Engineer: We start with a nanobody against a DUF4325 domain-containing protein. How does it sit?

Target: MSKLKYDFAKEFTDTPGPRYKKLGSFSGEEFREILRDLLKRYEKIEIDGSGIRSSFSPSFLSEAFSPLCQEMGEEYFFDRVSLISSKNPKLKEKFEFYSKNLQ

Starting nanobody: EVQLVESGGGLVQPGGSLRLSCAASDYIVIIYRMGWYRQAPGKGREFVAAITYGGSTEYADSVKGRFTISRDNSKNTVYLQMNSLRAEDTAVYYCAAARGSSTVFDYWGQGTQVTVSS

In silico complex, binder last:
């Protein structure tokens, strides 16, 4: 079983962007596309958000994760995908909340 | 270590076309941004084009309308379609790749020669 530890700041951005690609770079929409492709290659993906210099906005989290969570179902999605931070222990809870709440 | 391998260079007449390819070997993580630079003898490296994973493109003014960058994310491969080639396009073309939001390209290919001559 393949598991990926994904360093969000190093591999994507240290300053998460807006909801949609048309609004700016490093958007939730763009990260969703990346995550969809990662899910084709890895059974479990742990996204490490510890390296960011800013924060994950609700709009970013909702756009990046909620469509996939809705598509896959909550139990299966959270079994395969997590977002954590050693510097922000509350990030996992925010991730789960906004993944379940299509905004 | 990521390796970038260019292909498609060669000799072409003015007004002609070439298509360059660059593949990244054995990548377990998606390469966010890929692009092309070129270097004529005795000159510094010059930006040509770049494309992000999501498809956003950027071109140097000197190539806009003649060159088109594209990518196949499933193969970690970037392409440069070069049309209406001119003598001034003669250079070694280098593939480049960058992680995430870095404006600095971290990985470079060995280059492929493009020569535009009658």
């Amino acid at each position: 079983m393949s598991k990926l530890k994904y360093d969000f700041a190093k591999e994507f951005t240290d300053t998460p962007g807006p909801r949609y690609k048309k609004l700016g770079s490093f958007s939730g929409e763009e990260f969703r596309e990346i995550l969809r492709d990662l899910l084709k290659r890895y059974e479990k993906i742990e996204i490490d958000g510890s390296g960011i210099r800013s924060s994950f906005s609700p709009s970013f989290l909702s756009e990046a994760f909620s469509p996939l969570c809705q598509e896959m179902g909550e139990e299966y999605f959270f079994d395969r995908v997590s977002l954590i931070s050693s510097k922000n222990p509350k990030l996992k809870e925010k991730f789960e909340f906004y993944s379940k709440n299509l905004q | 270590e990521v390796q970038l391998v260019e292909s498609g260079g060669g000799l072409v007449q003015p007004g002609g076309s070439l298509r360059l390819s660059c593949a990244a070997s054995d990548y377990i993580v998606i390469i966010y941004r890929m692009g092309w630079y070129r270097q004529a003898p005795g000159k510094g490296r010059e930006f040509v084009a770049a494309i992000t994973y999501g498809g956003s493109t950027e071109y140097a003014d000197s190539v806009k309308g003649r060159f088109t960058i594209s990518r196949d994310n499933s193969k970690n491969t970037v392409y440069l379609q070069m049309n209406s080639l001119r003598a001034e396009d003669t250079a070694v073309y280098y593939c480049a790749a960058a992680r995430g939001s870095s404006t600095v390209f971290d990985y470079w290919g060995q280059g492929t020669q493009v020569t535009v001559s009658s």

Analyst: CDR1 and CDR2 lie against the target's helical E30, I34 and L38, with the nanobody's Y32 also reaching target F12 and F26. CDR3 makes backbone hydrogen bonds to target E11 and F12. Numbering runs sequentially along each chain. All structures and binding outcomes here are computed, not measured.

Engineer: The first round makes mutations I28T, I30P and T52S. I28's backbone bonds to target Y42, I30 rests on I34 and L38, and T52 bonds to E30.

Analyst: This is a much better predicted binder and becomes the template. Both hydrogen bonds survive, P30 adds target D37, and V29 gains target L38, though Y53 loses target D37. Proline may steady CDR1, but no mutation is isolated.

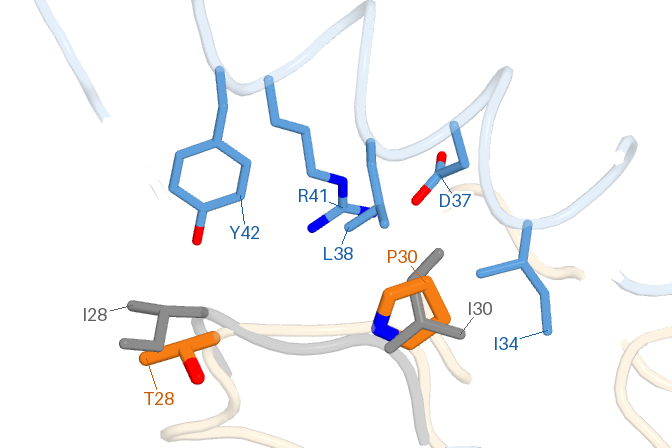
I30P and I28T near target I34, D37, L38 and Y42, with old side chains gray, new ones orange and target residues blue. These views use one predicted model apiece and draw its polar contacts as dashes; the text goes by what most predictions agree on, which may be fewer bonds.

Engineer: What about V29I, Y53F and G54S? V29 nestles among target L4, Y6, E11 and L38, Y53 covers E33 and I34, and G54's backbone bonds to K21 and E30.

Analyst: Computed binding drops sharply. I29 keeps its partners and F53 adds target D37, but S54 trades the backbone bonds for a side-chain bond to E30. That turn may need glycine.

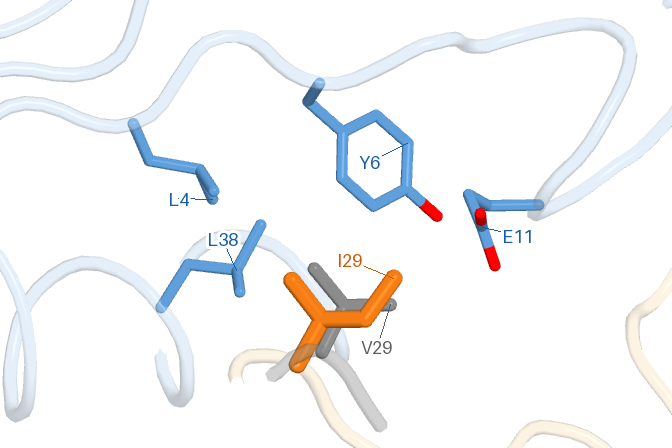
V29I among target L4, Y6, E11 and L38.

Engineer: Next are Y32W, Y53S and G54P. Y32 touches target F12 and F26 and bonds to E30, beside the helix contacts of Y53 and G54.

Analyst: It is a far poorer predicted binder, with no reliable placement. Tryptophan may crowd the site, and proline cannot donate a backbone hydrogen bond.

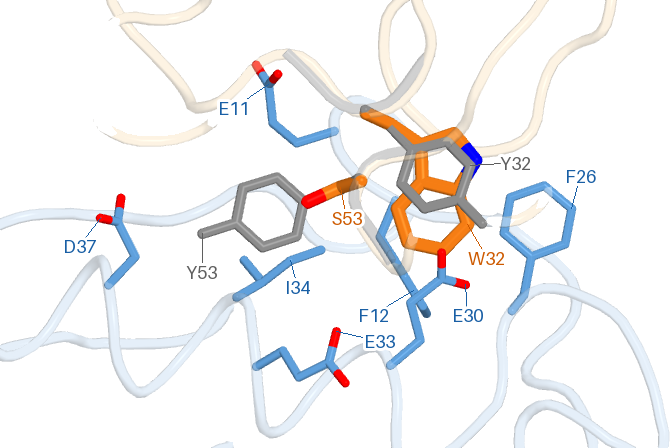
Y32W and Y53S overlaid on the template's pose, near target F12, F26, E30 and I34.

Engineer: And T28N, Y32R and R99Q? T28 bonds to target Y42, Y32 sits at F12, F26 and E30, and R99 forms a salt bridge with E11.

Analyst: Computed binding goes down a long way. N28 keeps its bond, but R32 retains only target F26, and Q99 merely hydrogen-bonds to E11. New S101 bonds to target T13 and D14 apparently cannot replace the ring and salt bridge.

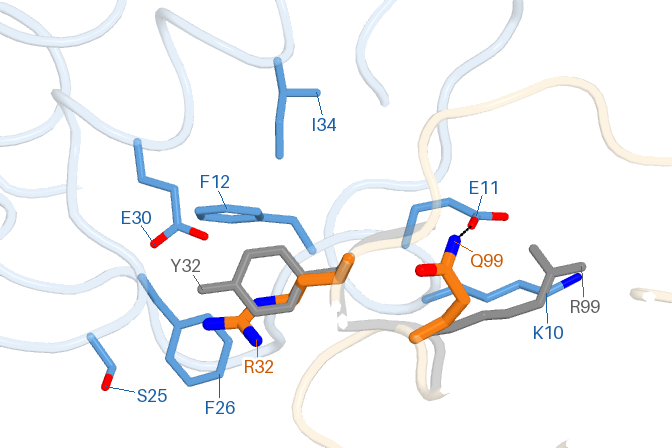
Y32R and R99Q near target E11, F12, F26 and E30.

Engineer: Suppose Y32N replaces that same ring, alongside S101M, whose backbone pairs with target F12.

Analyst: The result is a much poorer predicted binder. M101 keeps the pairing and reaches target T13, D14 and F26, but N32 only grazes its neighbors. Asparagine is probably too small and polar here.

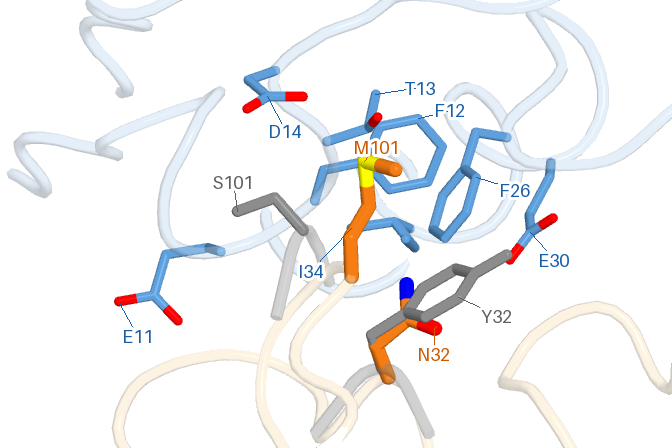
S101M and Y32N near target F12, T13, D14 and F26.

Engineer: How about P30I, S52T and V104S? P30 touches target I34, D37 and L38, S52 bonds to E30, and V104 has no lasting contact.

Analyst: Computed binding falls steeply. I30 loses target D37, T52 loses its bond, and V29 slips from target Y6 and L38. Undoing these earlier mutations may unseat the loops, though V104S could contribute.

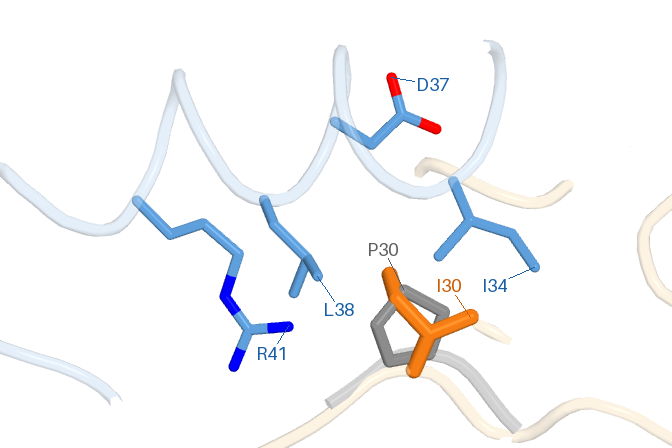
P30I beside target I34, D37 and L38.

Engineer: Then V29F, Y53M and R99D, changing the contacts with target L4 and Y6, with E33 and I34, and with E11.

Analyst: That gives a far poorer predicted binder whose position is uncertain. Phenylalanine may overfill valine's niche, and aspartate would be expected to repel target E11.

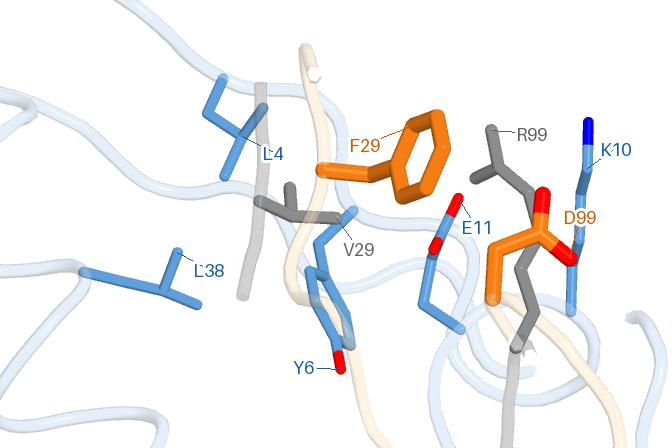
V29F and R99D overlaid on the template's pose, near target L4, Y6, E11 and L38.

Engineer: What of Y27F, Y53R and G54D? Y27 brushes target R41, Y53 covers E33 and I34, and G54 bonds to K21 and E30.

Analyst: Computed binding goes far down, and no dependable complex emerges. An aspartate beside target E30 is one plausible cause.

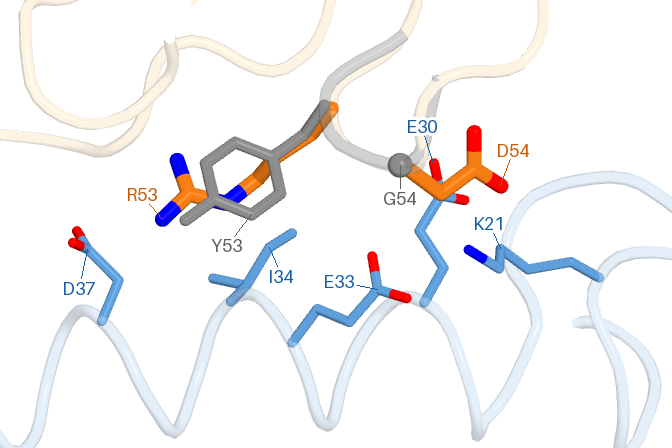
Y53R and G54D overlaid on the template's pose, near target K21, E30, E33 and I34.

Engineer: Now Y53F, S56D and E58N. Y53 lies over target E33 and I34, while the other two have no steady partner.

Analyst: This is a better predicted binder and the new template. F53 adds target D37, D56 lightly meets S25, and N58 stays clear. The contacts don't pinpoint the gain, but they suggest Y53F was not the main problem in round two.

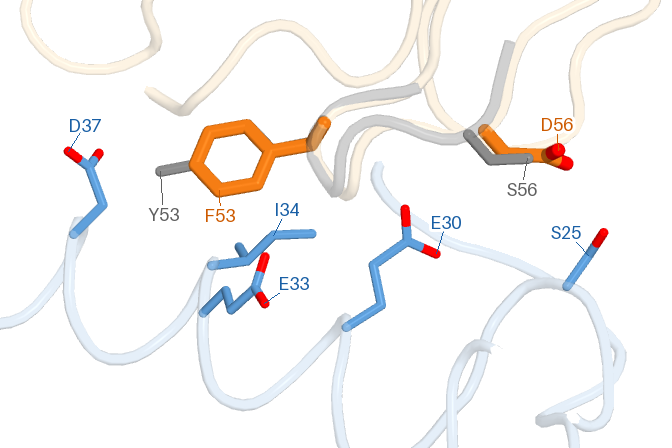
Y53F and S56D near target S25, E33, I34 and D37.

Engineer: What happens with D56N and R99G? D56 skims target S25, and R99 pairs with E11 while lying near the positive K10.

Analyst: Computed binding drops heavily. N56 sits much as before, but G99 hardly reaches target K10 or E11. The lost salt bridge likely outweighs any relief from repulsion.

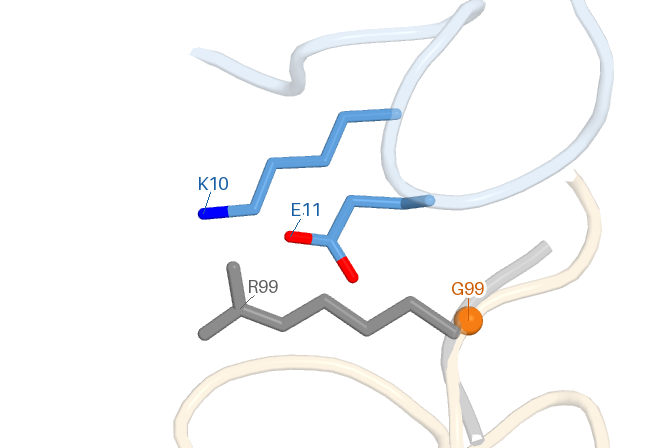
R99G beside target K10 and E11.

Engineer: Take T28S, F53L and D56N, at the contacts with target Y42, with E33, I34 and D37, and with S25.

Analyst: We get a much poorer predicted binder. S28 keeps the backbone bond, but L53 holds only target I34, and N56 drifts away. A flat ring probably covers this helix better.

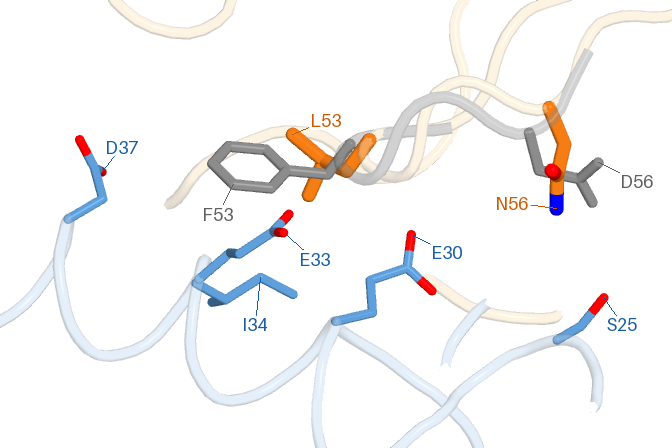
F53L and D56N near target S25, E33, I34 and D37.

Engineer: And D56E with R99K? D56 just reaches target S25, and R99 bridges to E11 beside K10.

Analyst: Computed binding goes up, so both enter the template. The longer E56 hydrogen-bonds to target S25. K99 keeps the salt bridge without the close approach to K10's charge. Either could explain the gain.

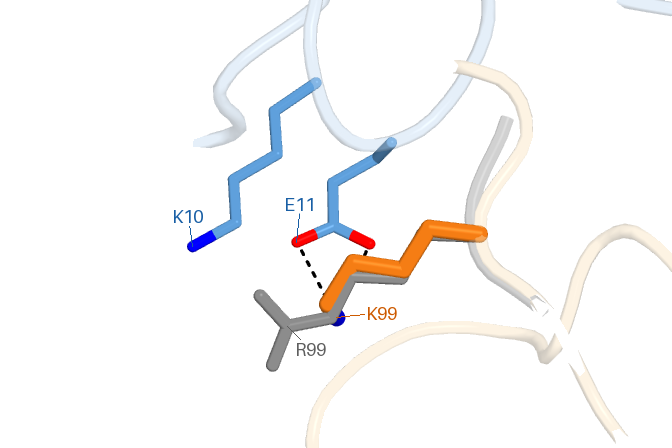
R99K beside target K10 and E11.

Engineer: Next come S52T, G54S and K99R. S52 bonds to target E30, G54's backbone to K21 and E30, and K99 pairs with E11.

Analyst: It is a far poorer predicted binder. T52 loses its bond, S54 loses the backbone bonds, and E56 lets go of target S25, suggesting a displaced CDR2. R99 again approaches target K10's charge.

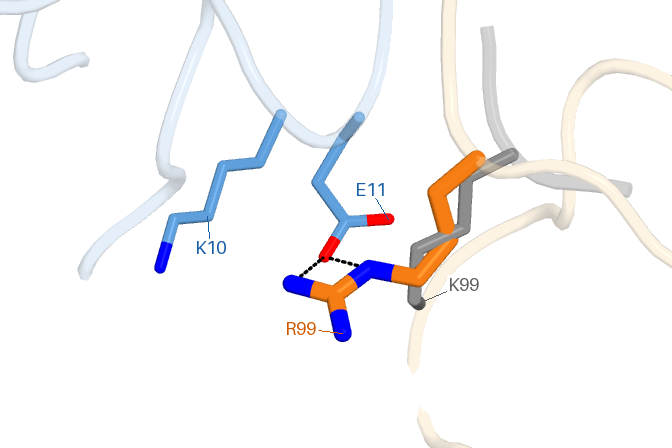
K99R beside target K10 and E11.

Engineer: What about Y32F, E56L and K99Y, at the hydrogen bonds to target E30 and S25 and the salt bridge to E11?

Analyst: Computed binding declines sharply. F32 keeps the ring's contacts, but all those polar links vanish, and L56 and Y99 make only glancing contact. Hydrophobic bulk seems a poor substitute.

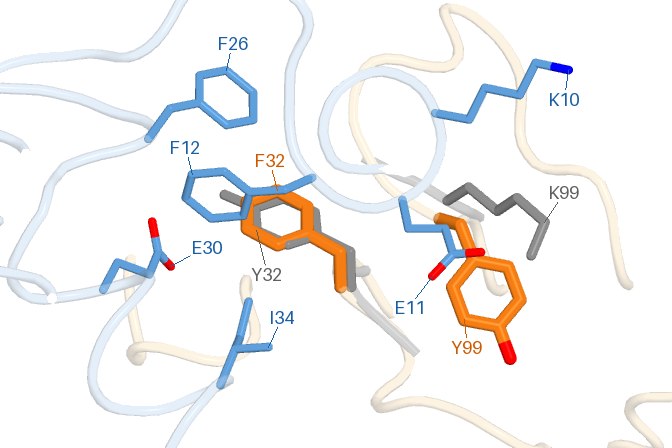
Y32F and K99Y near target E11, F12, F26 and E30.

Engineer: Consider Y27N, P30I and G100D. Y27 leans on target R41, P30 on D37 and L38, and G100's backbone pairs with E11.

Analyst: This makes a much poorer predicted binder, without a trustworthy pose. Aspartate may distort CDR3 or repel target E11, but the cause is unresolved.

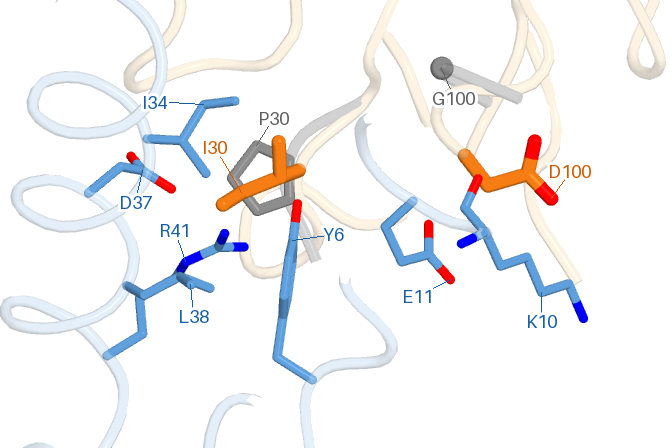
P30I and G100D overlaid on the template's pose, near target E11, D37 and L38.

Engineer: How do V29P, P30G and K99L fare? V29 and P30 flank target L38, and K99 pairs with E11.

Analyst: Computed binding plunges, and the placement is unclear. Shifting the proline may reshape CDR1, and leucine cannot form a salt bridge.

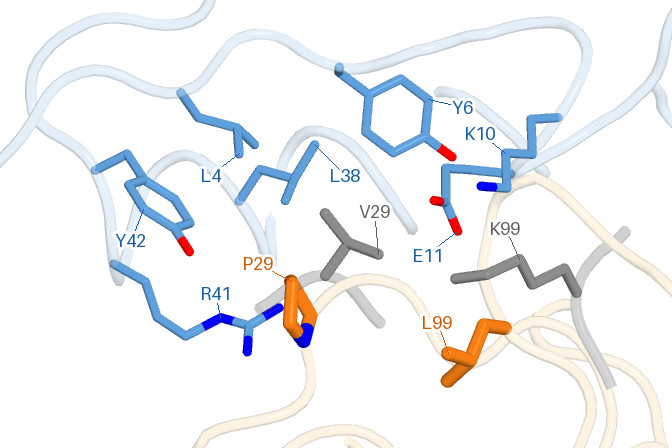
V29P and K99L overlaid on the template's pose, near target Y6, E11 and L38.

Engineer: Then G54L and E56D, where CDR2 bonds to target K21, E30 and S25?

Analyst: The variant is a far poorer predicted binder and cannot be placed with confidence. Aspartate at 56 served in an earlier template, so I suspect leucine crowds the turn.

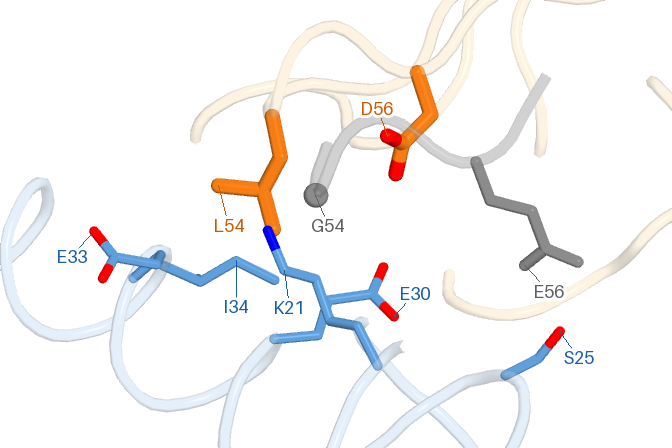
G54L and E56D near target K21, S25 and E30.

Engineer: What about T28W, S52R and G100V? The old residues hydrogen-bond to target Y42, E30 and E11, respectively.

Analyst: Computed binding goes down greatly, with no settled pose. Each mutation enlarges a small residue near the target, so crowding is plausible.

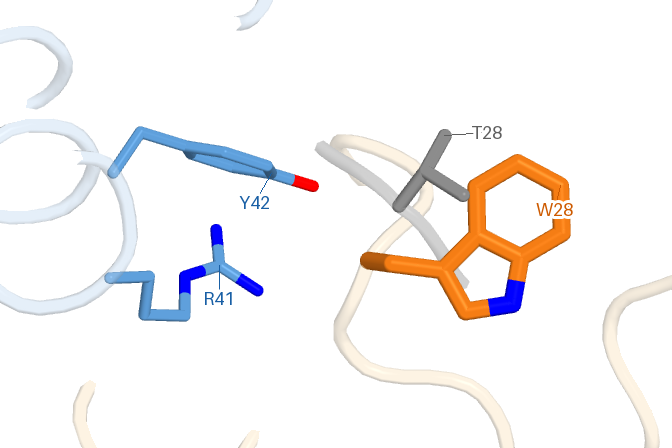
T28W overlaid on the template's pose, near target R41 and Y42.

Engineer: And Y32I with F53S? Y32 contacts target F12, F26, E30 and I34, and F53 covers E33, I34 and D37.

Analyst: It is a much poorer predicted binder, and its docking is uncertain. Removing both rings probably strips away the center of the interface.

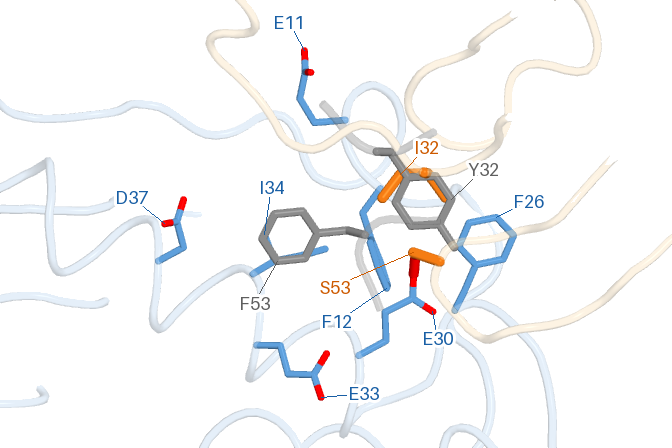
Y32I and F53S near target F12, F26, E30, I34 and D37.

Engineer: Which design comes out best?

Analyst: The template from round twelve, carrying I28T, I30P, T52S, Y53F, S56E, E58N and R99K. It is a far better predicted binder than the start, with a confidently modelled interface.

Final nanobody: EVQLVESGGGLVQPGGSLRLSCAASDYTVPIYRMGWYRQAPGKGREFVAAISFGGETNYADSVKGRFTISRDNSKNTVYLQMNSLRAEDTAVYYCAAAKGSSTVFDYWGQGTQVTVSS

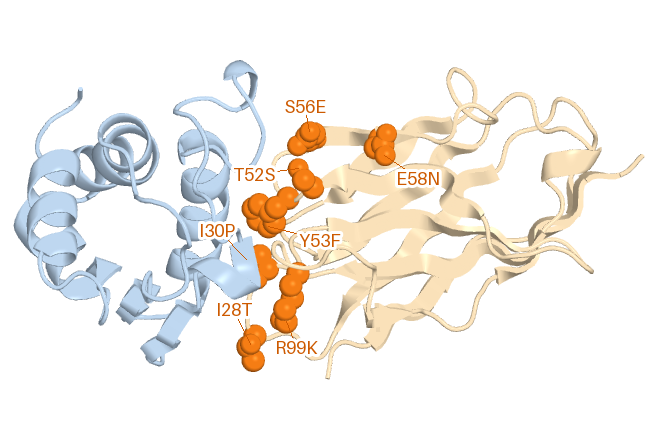
The whole final complex, with the target pale blue, the nanobody pale orange and side chains differing from the start as orange spheres.

Engineer: So what does this target want?

Analyst: The predictions favor tyrosine at binder position 32, covering target F12, F26 and I34 while bonding to E30, and phenylalanine at 53 across the helix. Valine at 29 and proline at 30 fit around target L38, while the backbone at 28 holds Y42. Serine at 52 and glycine at 54 bond to target E30, and glutamate at 56 reaches S25. Lysine at 99 pairs with target E11, and glycine at 100 binds its backbone.

They disfavor losing either ring, enlarging 52, 54 or 100, and removing the positive charge at 99. Because mutations always come in groups, each single-position preference remains an inference.